# Fitting a helical minibinder to a DUF2622 protein

This site poses a problem of mixed chemistry: aromatic and aliphatic side chains lie among glutamates, an aspartate, lysines and an arginine. A binder has to cover the nonpolar surface while accommodating charges that would otherwise sit comfortably in water. The target was a DUF2622 domain-containing protein from the Telluria group, and the binder was a 90-residue helical design. All structures and binding effects here were computed, not measured.

Target sequence: MVNYIIHVSYAQPAADTLARLSDELHKYQVGSGIKAEDGRGYVLPAGSYVYHGKETINEVRDAIFRIADEIQHGGVKILVTEVTTASWTGLEELPALPDQAHQQPA

Starting binder sequence: QSLFEKLLKNPKFGPLEEAFEEYYEKYDPSSEELASLQFRLVILFTALEKADDPEAKKEIIERGKERFKEDFSDPIAAEKFEKALKELNQ

This is the structural model for those sequences.
């Protein structure tokens, strides 16, 4: 299993292109959040995604490109990076599960 | 429609459509299992679309067969996808 960070942009995106791309990628477990060691999740910058899987970096690159080009043809730019360590600042935290019980040991 | 649904309806991939529908009906997979399978099929379809020669297609199909063996706990399901992949190479 390999951890990938994926960056996608378009030369001239329409107003809804990145939102549509994110919605489609989420269907494939290609997500917009990155998890800290304490389990808290953070929202990646627009156009950035994470994928954890067995596929090679080139297979991931080509599949993401194919999906992105289907959303809006032309001008797709993509970078896929295999990561062991990531560091970030200024990212918004994903909300906790709304129905999660608050529990502390004695 | 998603790219996966468009690719699955392509007549060239008909054997995979039959295998996928049978898997869905018989195993009632979770959303996560479906998402993983669908992404791996998109990877496979994308590689097959880009392949320009029969030897490249053959390698892609063989790699796909090995990966699908790992995806299914039921060896009968894995074998049906393997058979579908062999029919694509015909």
């Amino acid at each position: 299993m390999v951890n990938y960070i994926i960056h996608v942009s378009y030369a001239q995106p329409a107003a809804d292109t990145l939102a549509r791309l994110s919605d489609e990628l989420h269907k494939y477990q290609v997500g917009s959040g990155i998890k800290a060691e304490d389990g808290r999740g953070y929202v990646l910058p627009a156009g950035s995604y994470v994928y954890h899987g067995k596929e090679t970096i080139n297979e991931v690159r080509d599949a993401i490109f194919r999906i992105a080009d289907e959303i809006q043809h032309g001008g797709v730019k993509i970078l896929v990076t295999e990561v062991t360590t990531a560091s970030w600042t200024g990212l918004e935290e994903l909300p906790a599960l709304p129905d999660q019980a608050h529990q502390q040991p004695a | 429609q998603s790219l996966f649904e468009k690719l699955l309806k392509n007549p060239k991939f008909g054997p995979l459509e039959e295998a996928f529908e049978e898997y869905y009906e018989k195993y009632d997979p979770s959303s996560e299992e479906l998402a993983s399978l669908q992404f791996r099929l998109v990877i496979l379809f994308t590689a097959l679309e880009k392949a320009d020669d029969p030897e490249a297609k053959k390698e892609i199909i063989e790699r796909g067969k090995e990966r699908f063996k790992e995806d299914f706990s039921d060896p009968i399901a894995a074998e049906k996808f393997e058979k579908a992949l062999k029919e694509l190479n015909q």

Each variant was made from the working design, meaning the best one up to that point.

## Helix 3 and its charged neighbours

E32A/T46R sharply decreased predicted affinity, and the complex could no longer be modelled with confidence. Binder Glu32 had only grazed target Gln29, whereas Thr46 had rested against target Asp62 and Arg66. A bulky cation beside Arg66 was the likelier culprit, although the replacements were not separated.

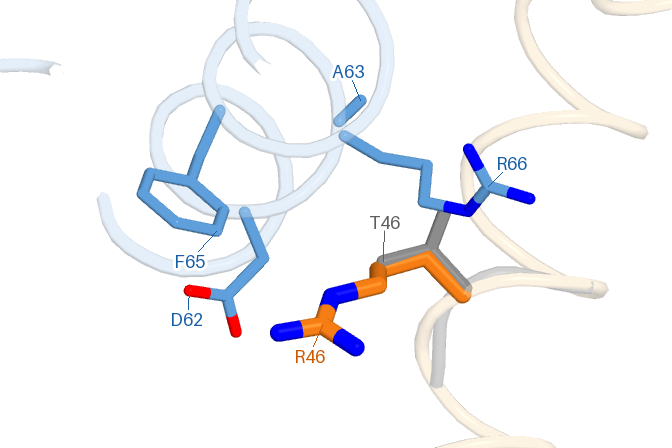
T46R beside target Asp62 and Arg66, with the old side chain gray, the new one orange and target residues blue. Here and below, any dashes link polar atoms that lie close in one sampled model; the text counts only contacts that most of the models share.

R40H/E49Q had a large negative predicted effect. Binder His40 lost the arginine's salt bridge to target Glu55, and Gln49 made a hydrogen bond to target Arg66 where glutamate had made a salt bridge. Weaker charge pairing at either position could have been responsible.

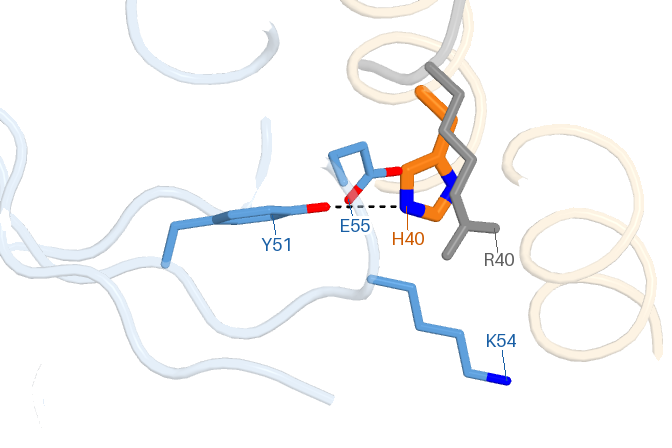
R40H near target Tyr51, Lys54 and Glu55.

## Helix 1 and the surface around target Arg66

With L3Y/E70R, predicted affinity decreased. Binder Tyr3 kept the leucine's contacts with target Arg66, Ile67 and Glu70 and added hydrogen bonds, while the binder's own position 70 stayed at the fringe of target Lys54. Binder Val42 lost contact with target Tyr28, but with other contacts gained, no clear explanation emerged.

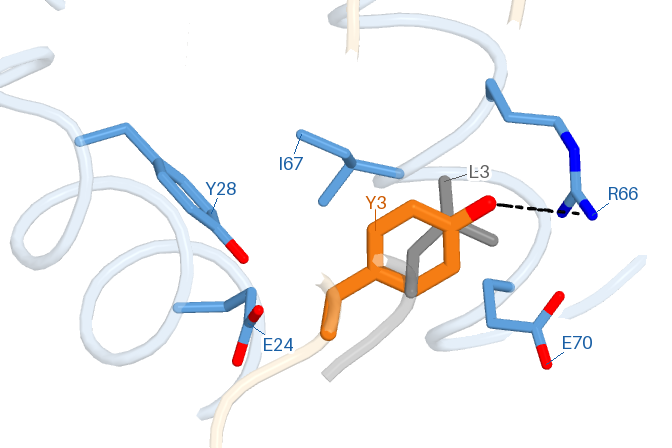
L3Y among target Glu24, Tyr28, Arg66, Ile67 and Glu70.

L3E/F4V lowered predicted affinity greatly. Binder Glu3 gained a salt bridge to target Arg66, but left Ile67 and sat near the like charge of target Glu70. Val4 hardly reached target Tyr28, against which Phe4 had lain. The new ion pair apparently could not offset the lost packing and added repulsion.

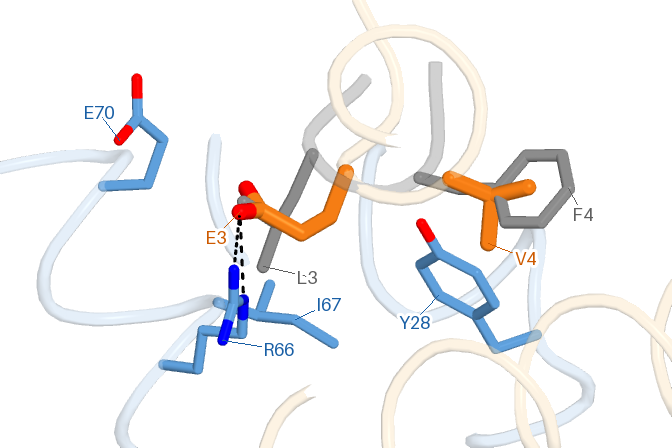
L3E/F4V facing target Tyr28, Arg66, Ile67 and Glu70.

L3M/T46V increased predicted affinity and became the working design. Binder Met3 reproduced the leucine's contacts, including the backbone hydrogen bond to target Glu24. Val46, on helix 3, retained target Asp62 and Arg66 and added Ala63. Exchanging threonine's hydroxyl for a methyl preserves its shape, and plausibly suited the alanine and the carbon portions of its charged neighbours.

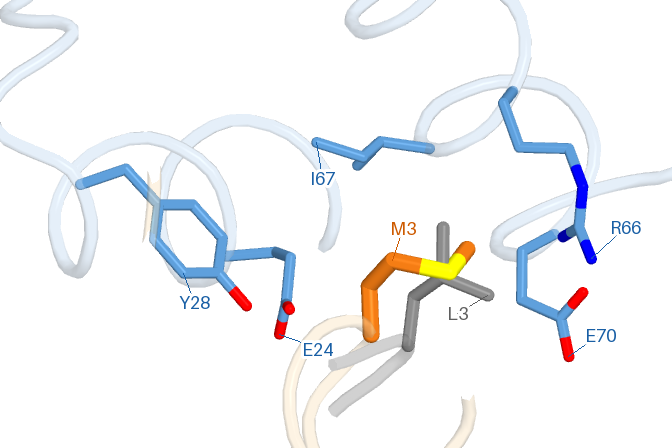
L3M beside target Glu24, Arg66, Ile67 and Glu70.

## Along helix 3 and away from the interface

I43L/K50R left predicted affinity essentially unchanged and was not kept. Binder Leu43 held on to target Glu55 and Ala63 but lost Glu59. Arg50 formed a salt bridge with target Asp62 while approaching the like charge of target Arg61, so gains and losses may have cancelled.

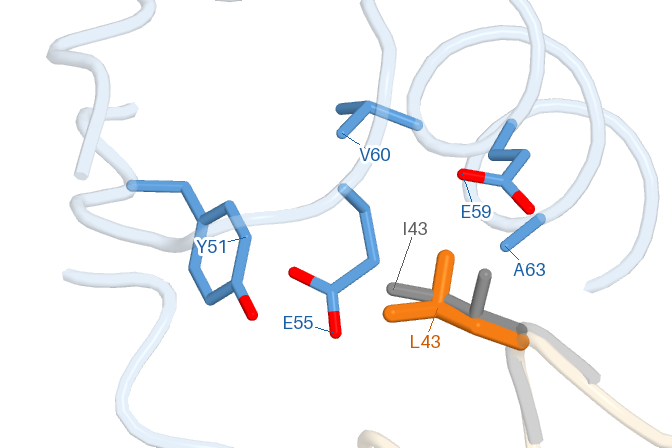
I43L near target Glu55, Glu59 and Ala63.

The predicted effect of A35H/D71E was negative. Binder Ala35 had fitted against target Tyr28 and Gln29, and histidine traded Tyr28 for Lys27, hydrogen bonding to its backbone. On helix 4, Glu71 lost the aspartate's salt bridge to target Lys54. Either the extra bulk at 35 or the displaced charge could have mattered.

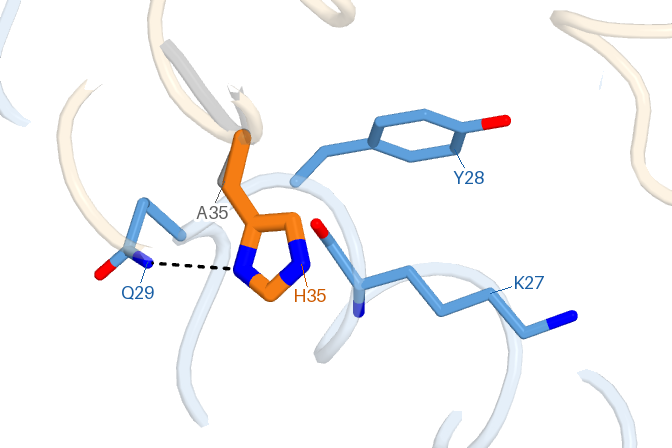
A35H alongside target Lys27, Tyr28 and Gln29.

E22G/P54K decreased predicted affinity. Neither binder position made steady contact with the target, before or after, although binder Ser36 lost a hydrogen bond to target Gln29. Glycine might have loosened helix 2, but the contacts explained little.

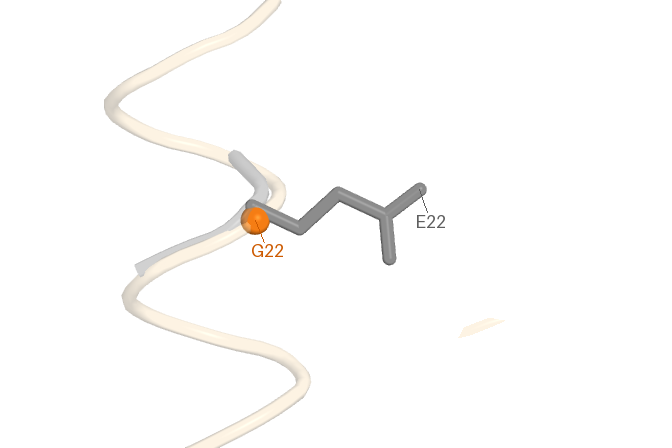
E22G, with no target residue near enough to draw.

M3L/F45V was about neutral for predicted affinity, so the working design stood. Binder Leu3 made the same contacts as methionine, and position 45 never steadily engaged the target. Binder Val46 lost target Ala63 without evident cost, a caution against crediting that contact alone for the earlier gain.

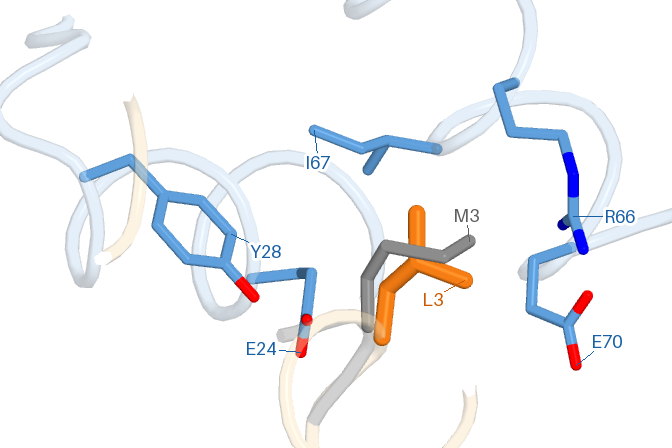
M3L against target Glu24, Arg66, Ile67 and Glu70.

## The acidic edge and target Tyr28

R40V/R63Q produced a large decrease in predicted affinity. Binder Arg40 had paired with target Glu55, and binder Arg63 with target Glu59. The shorter, neutral replacements scarcely reached those carboxylates, probably leaving this acidic edge less well complemented.

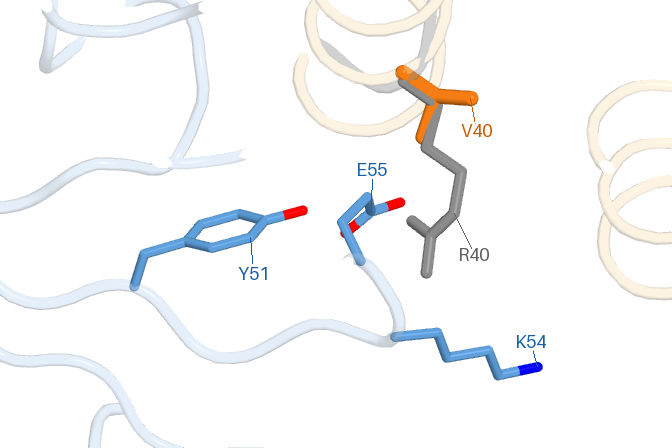
R40V near target Tyr51, Lys54 and Glu55.

For F4Q/I43L, the predicted effect was strongly negative. Binder Gln4 preserved the backbone hydrogen bond to target Tyr28 but not the packing against it, and Leu43 again lost target Glu59. Since I43L had appeared in a neutral variant, suspicion fell mainly on removal of the phenyl ring.

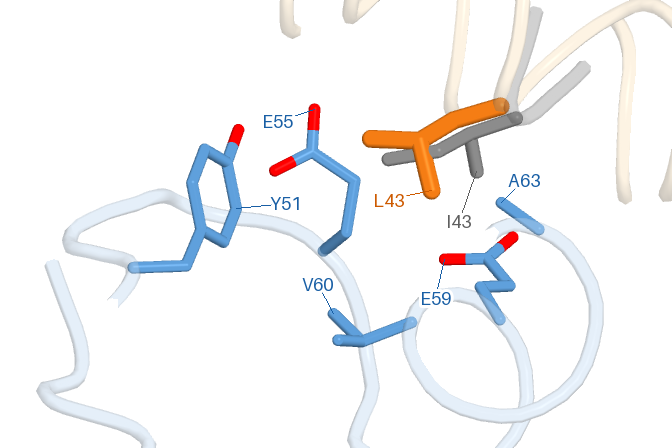
I43L with target Tyr51, Glu55, Glu59 and Ala63.

F4Y alone decreased predicted affinity steeply. Binder Tyr4 likewise kept the backbone hydrogen bond while losing its packing against target Tyr28. Elsewhere, binder Ala35 parted from target Gln29, and binder Asp71 lost its salt bridge to target Lys54. Aromaticity was evidently insufficient, perhaps because the added hydroxyl needed room or a polar partner that this spot could not offer.

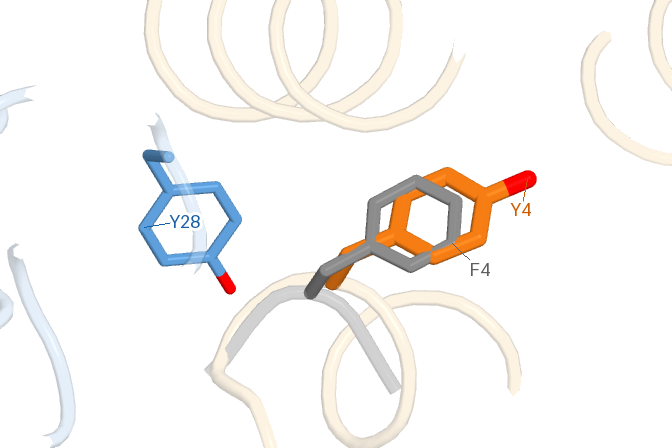
F4Y next to target Tyr28.

## The ends and centre of helix 3

A35G/K50L had a positive predicted effect, and both replacements were carried forward. Binder Gly35 only skimmed target Lys27, Tyr28 and Gln29, while Leu50 lay against target Asp62 as lysine had. Binder Glu32 now met target Gln29, binder Phe39 reached target Ile67, and binder Arg67 gained a backbone hydrogen bond with target Lys54. Binder Arg40, however, lost its salt bridge to target Glu55. These scattered changes suggested that the helices had settled differently, though neither replacement could be credited separately.

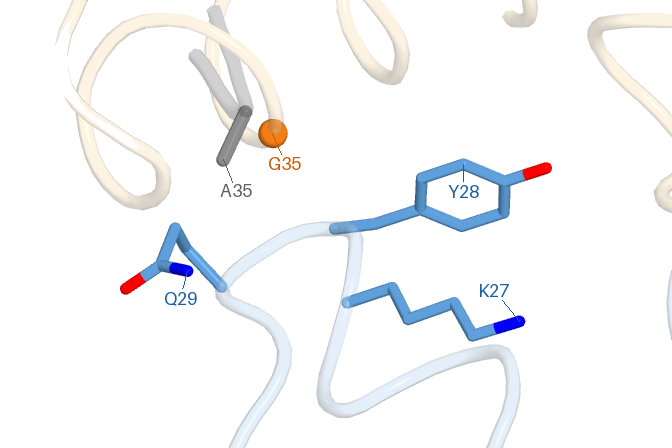
A35G beside target Lys27, Tyr28 and Gln29.

I43V/N89V reduced predicted affinity. Binder Val43 still touched target Glu55, Glu59 and Ala63, and position 89 on helix 5 had no steady target contact. Binder Arg67 lost its new backbone hydrogen bond. Valine may have filled the space at 43 less completely, but an indirect effect from 89 remained possible.

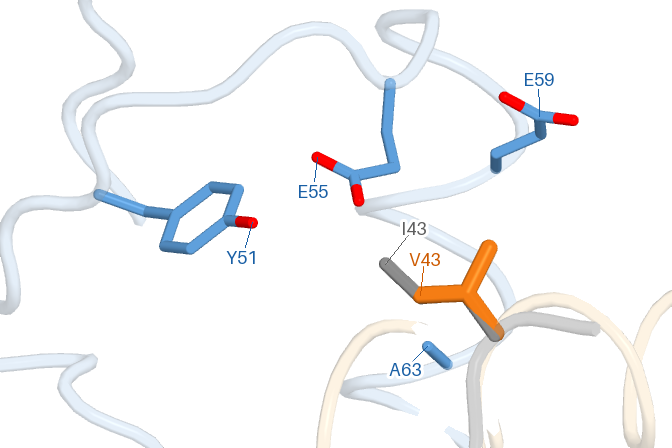
I43V among target Tyr51, Glu55, Glu59 and Ala63.

With S2P/F39R, predicted affinity fell drastically, and no reliable binding arrangement emerged. Binder Ser2 had been peripheral, but Phe39 had occupied a pocket lined by target Tyr28, Val30, Tyr51, Ala63, Ile64 and Ile67. Burying a charge in such nonpolar surroundings is costly and was the probable cause.

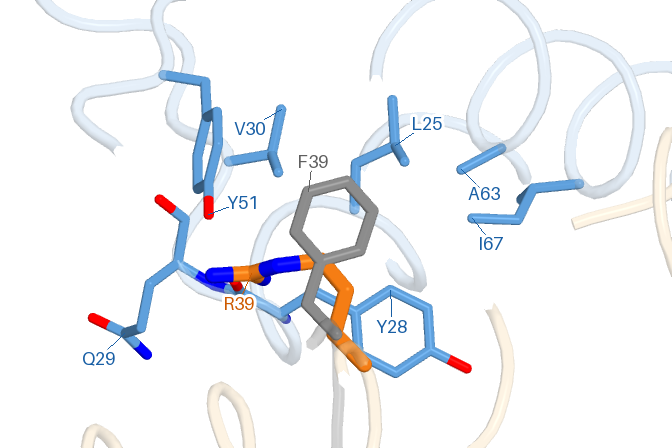
F39R laid onto the earlier design's pose, among target Tyr28, Val30, Tyr51, Ala63 and Ile67.

F39I/R63D had a strongly negative predicted effect. Binder Ile39 retained target Tyr28, Val30 and Tyr51 but fell short of Ala63, Ile64 and Ile67. Binder Asp63 gave up the salt bridge to target Glu59. An underfilled pocket and a reversed charge could each have contributed.

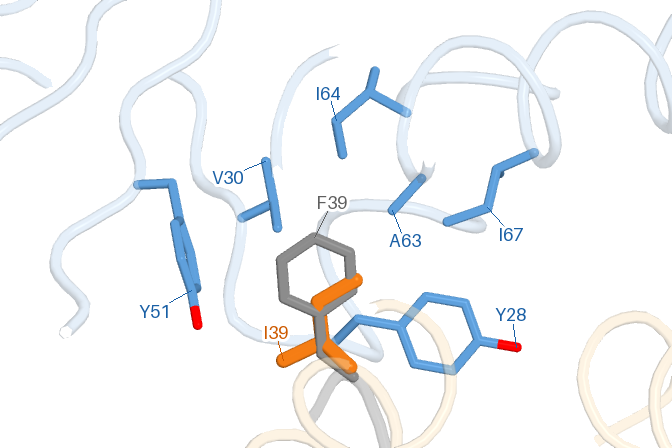
F39I surrounded by target Tyr28, Val30, Tyr51, Ala63, Ile64 and Ile67.

## The charged rim and the binder's N-terminus

K6H/R67K greatly decreased predicted affinity. Binder His6 lost the lysine's packing and salt bridge with target Glu70. Binder Lys67 still paired with target Glu59, but lost the contact with Glu55 and the backbone hydrogen bond with Lys54. Binder Asp71 also lost its salt bridge. Side-chain reach and shape may therefore have mattered alongside charge.

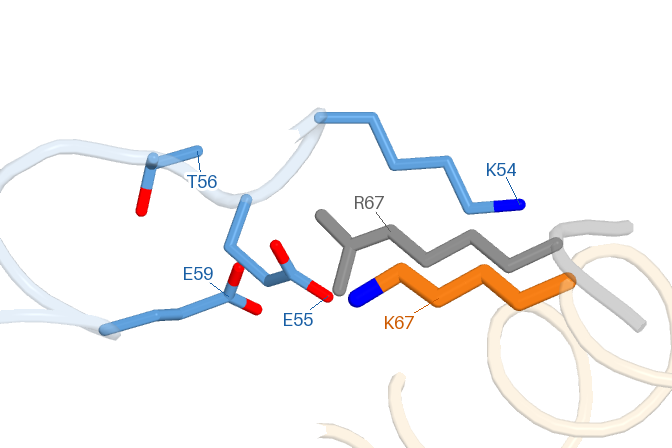
R67K near target Lys54, Glu55, Thr56 and Glu59.

S2T increased predicted affinity and was kept. In the loop before helix 1, binder Ser2 had only brushed target Glu24 and Tyr28, whereas threonine settled against Glu24. The extra methyl presumably improved this fit enough to outweigh binder Phe39 losing contact with target Ile67.

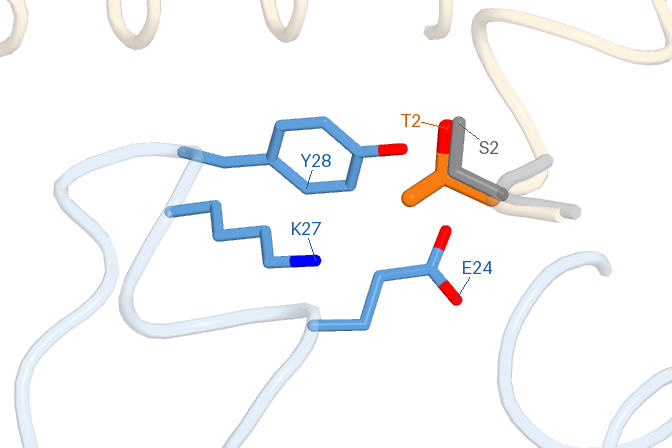
S2T beside target Glu24, Lys27 and Tyr28.

## The whole interface

The best design overall carried S2T/L3M/A35G/T46V/K50L. Its predicted affinity was far above that of the start, and its interface was modelled with confidence.

Final binder sequence: QTMFEKLLKNPKFGPLEEAFEEYYEKYDPSSEELGSLQFRLVILFVALELADDPEAKKEIIERGKERFKEDFSDPIAAEKFEKALKELNQ

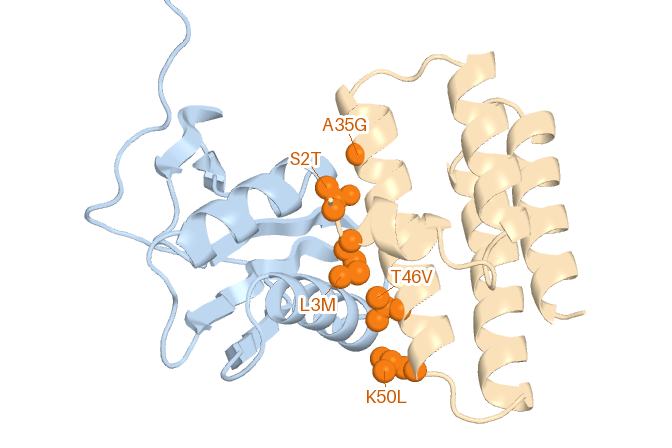
The final complex, with the target pale blue, the binder pale orange and side chains that differ from the start as orange spheres.

The predictions favored a nonpolar centre, with binder Phe39 in the pocket, Phe4 against target Tyr28, methionine or leucine at 3, and isoleucine at 43. Threonine at 2 helped on its own. Compact Val46, small Gly35 and nonpolar Leu50 were each favored only as part of a pair.

Around that centre, the predictions favored keeping complementary charges: binder Lys6 with target Glu70, binder Glu49 with target Arg66, binder Arg63 and Arg67 with target Glu59, and binder Asp71 with target Lys54. They argued most directly against tyrosine at binder position 4. On the evidence of paired replacements, they also discouraged charges at 3, 39 or 46, smaller side chains at 4 or 39, bulk at 35, and neutralizing the charged rim.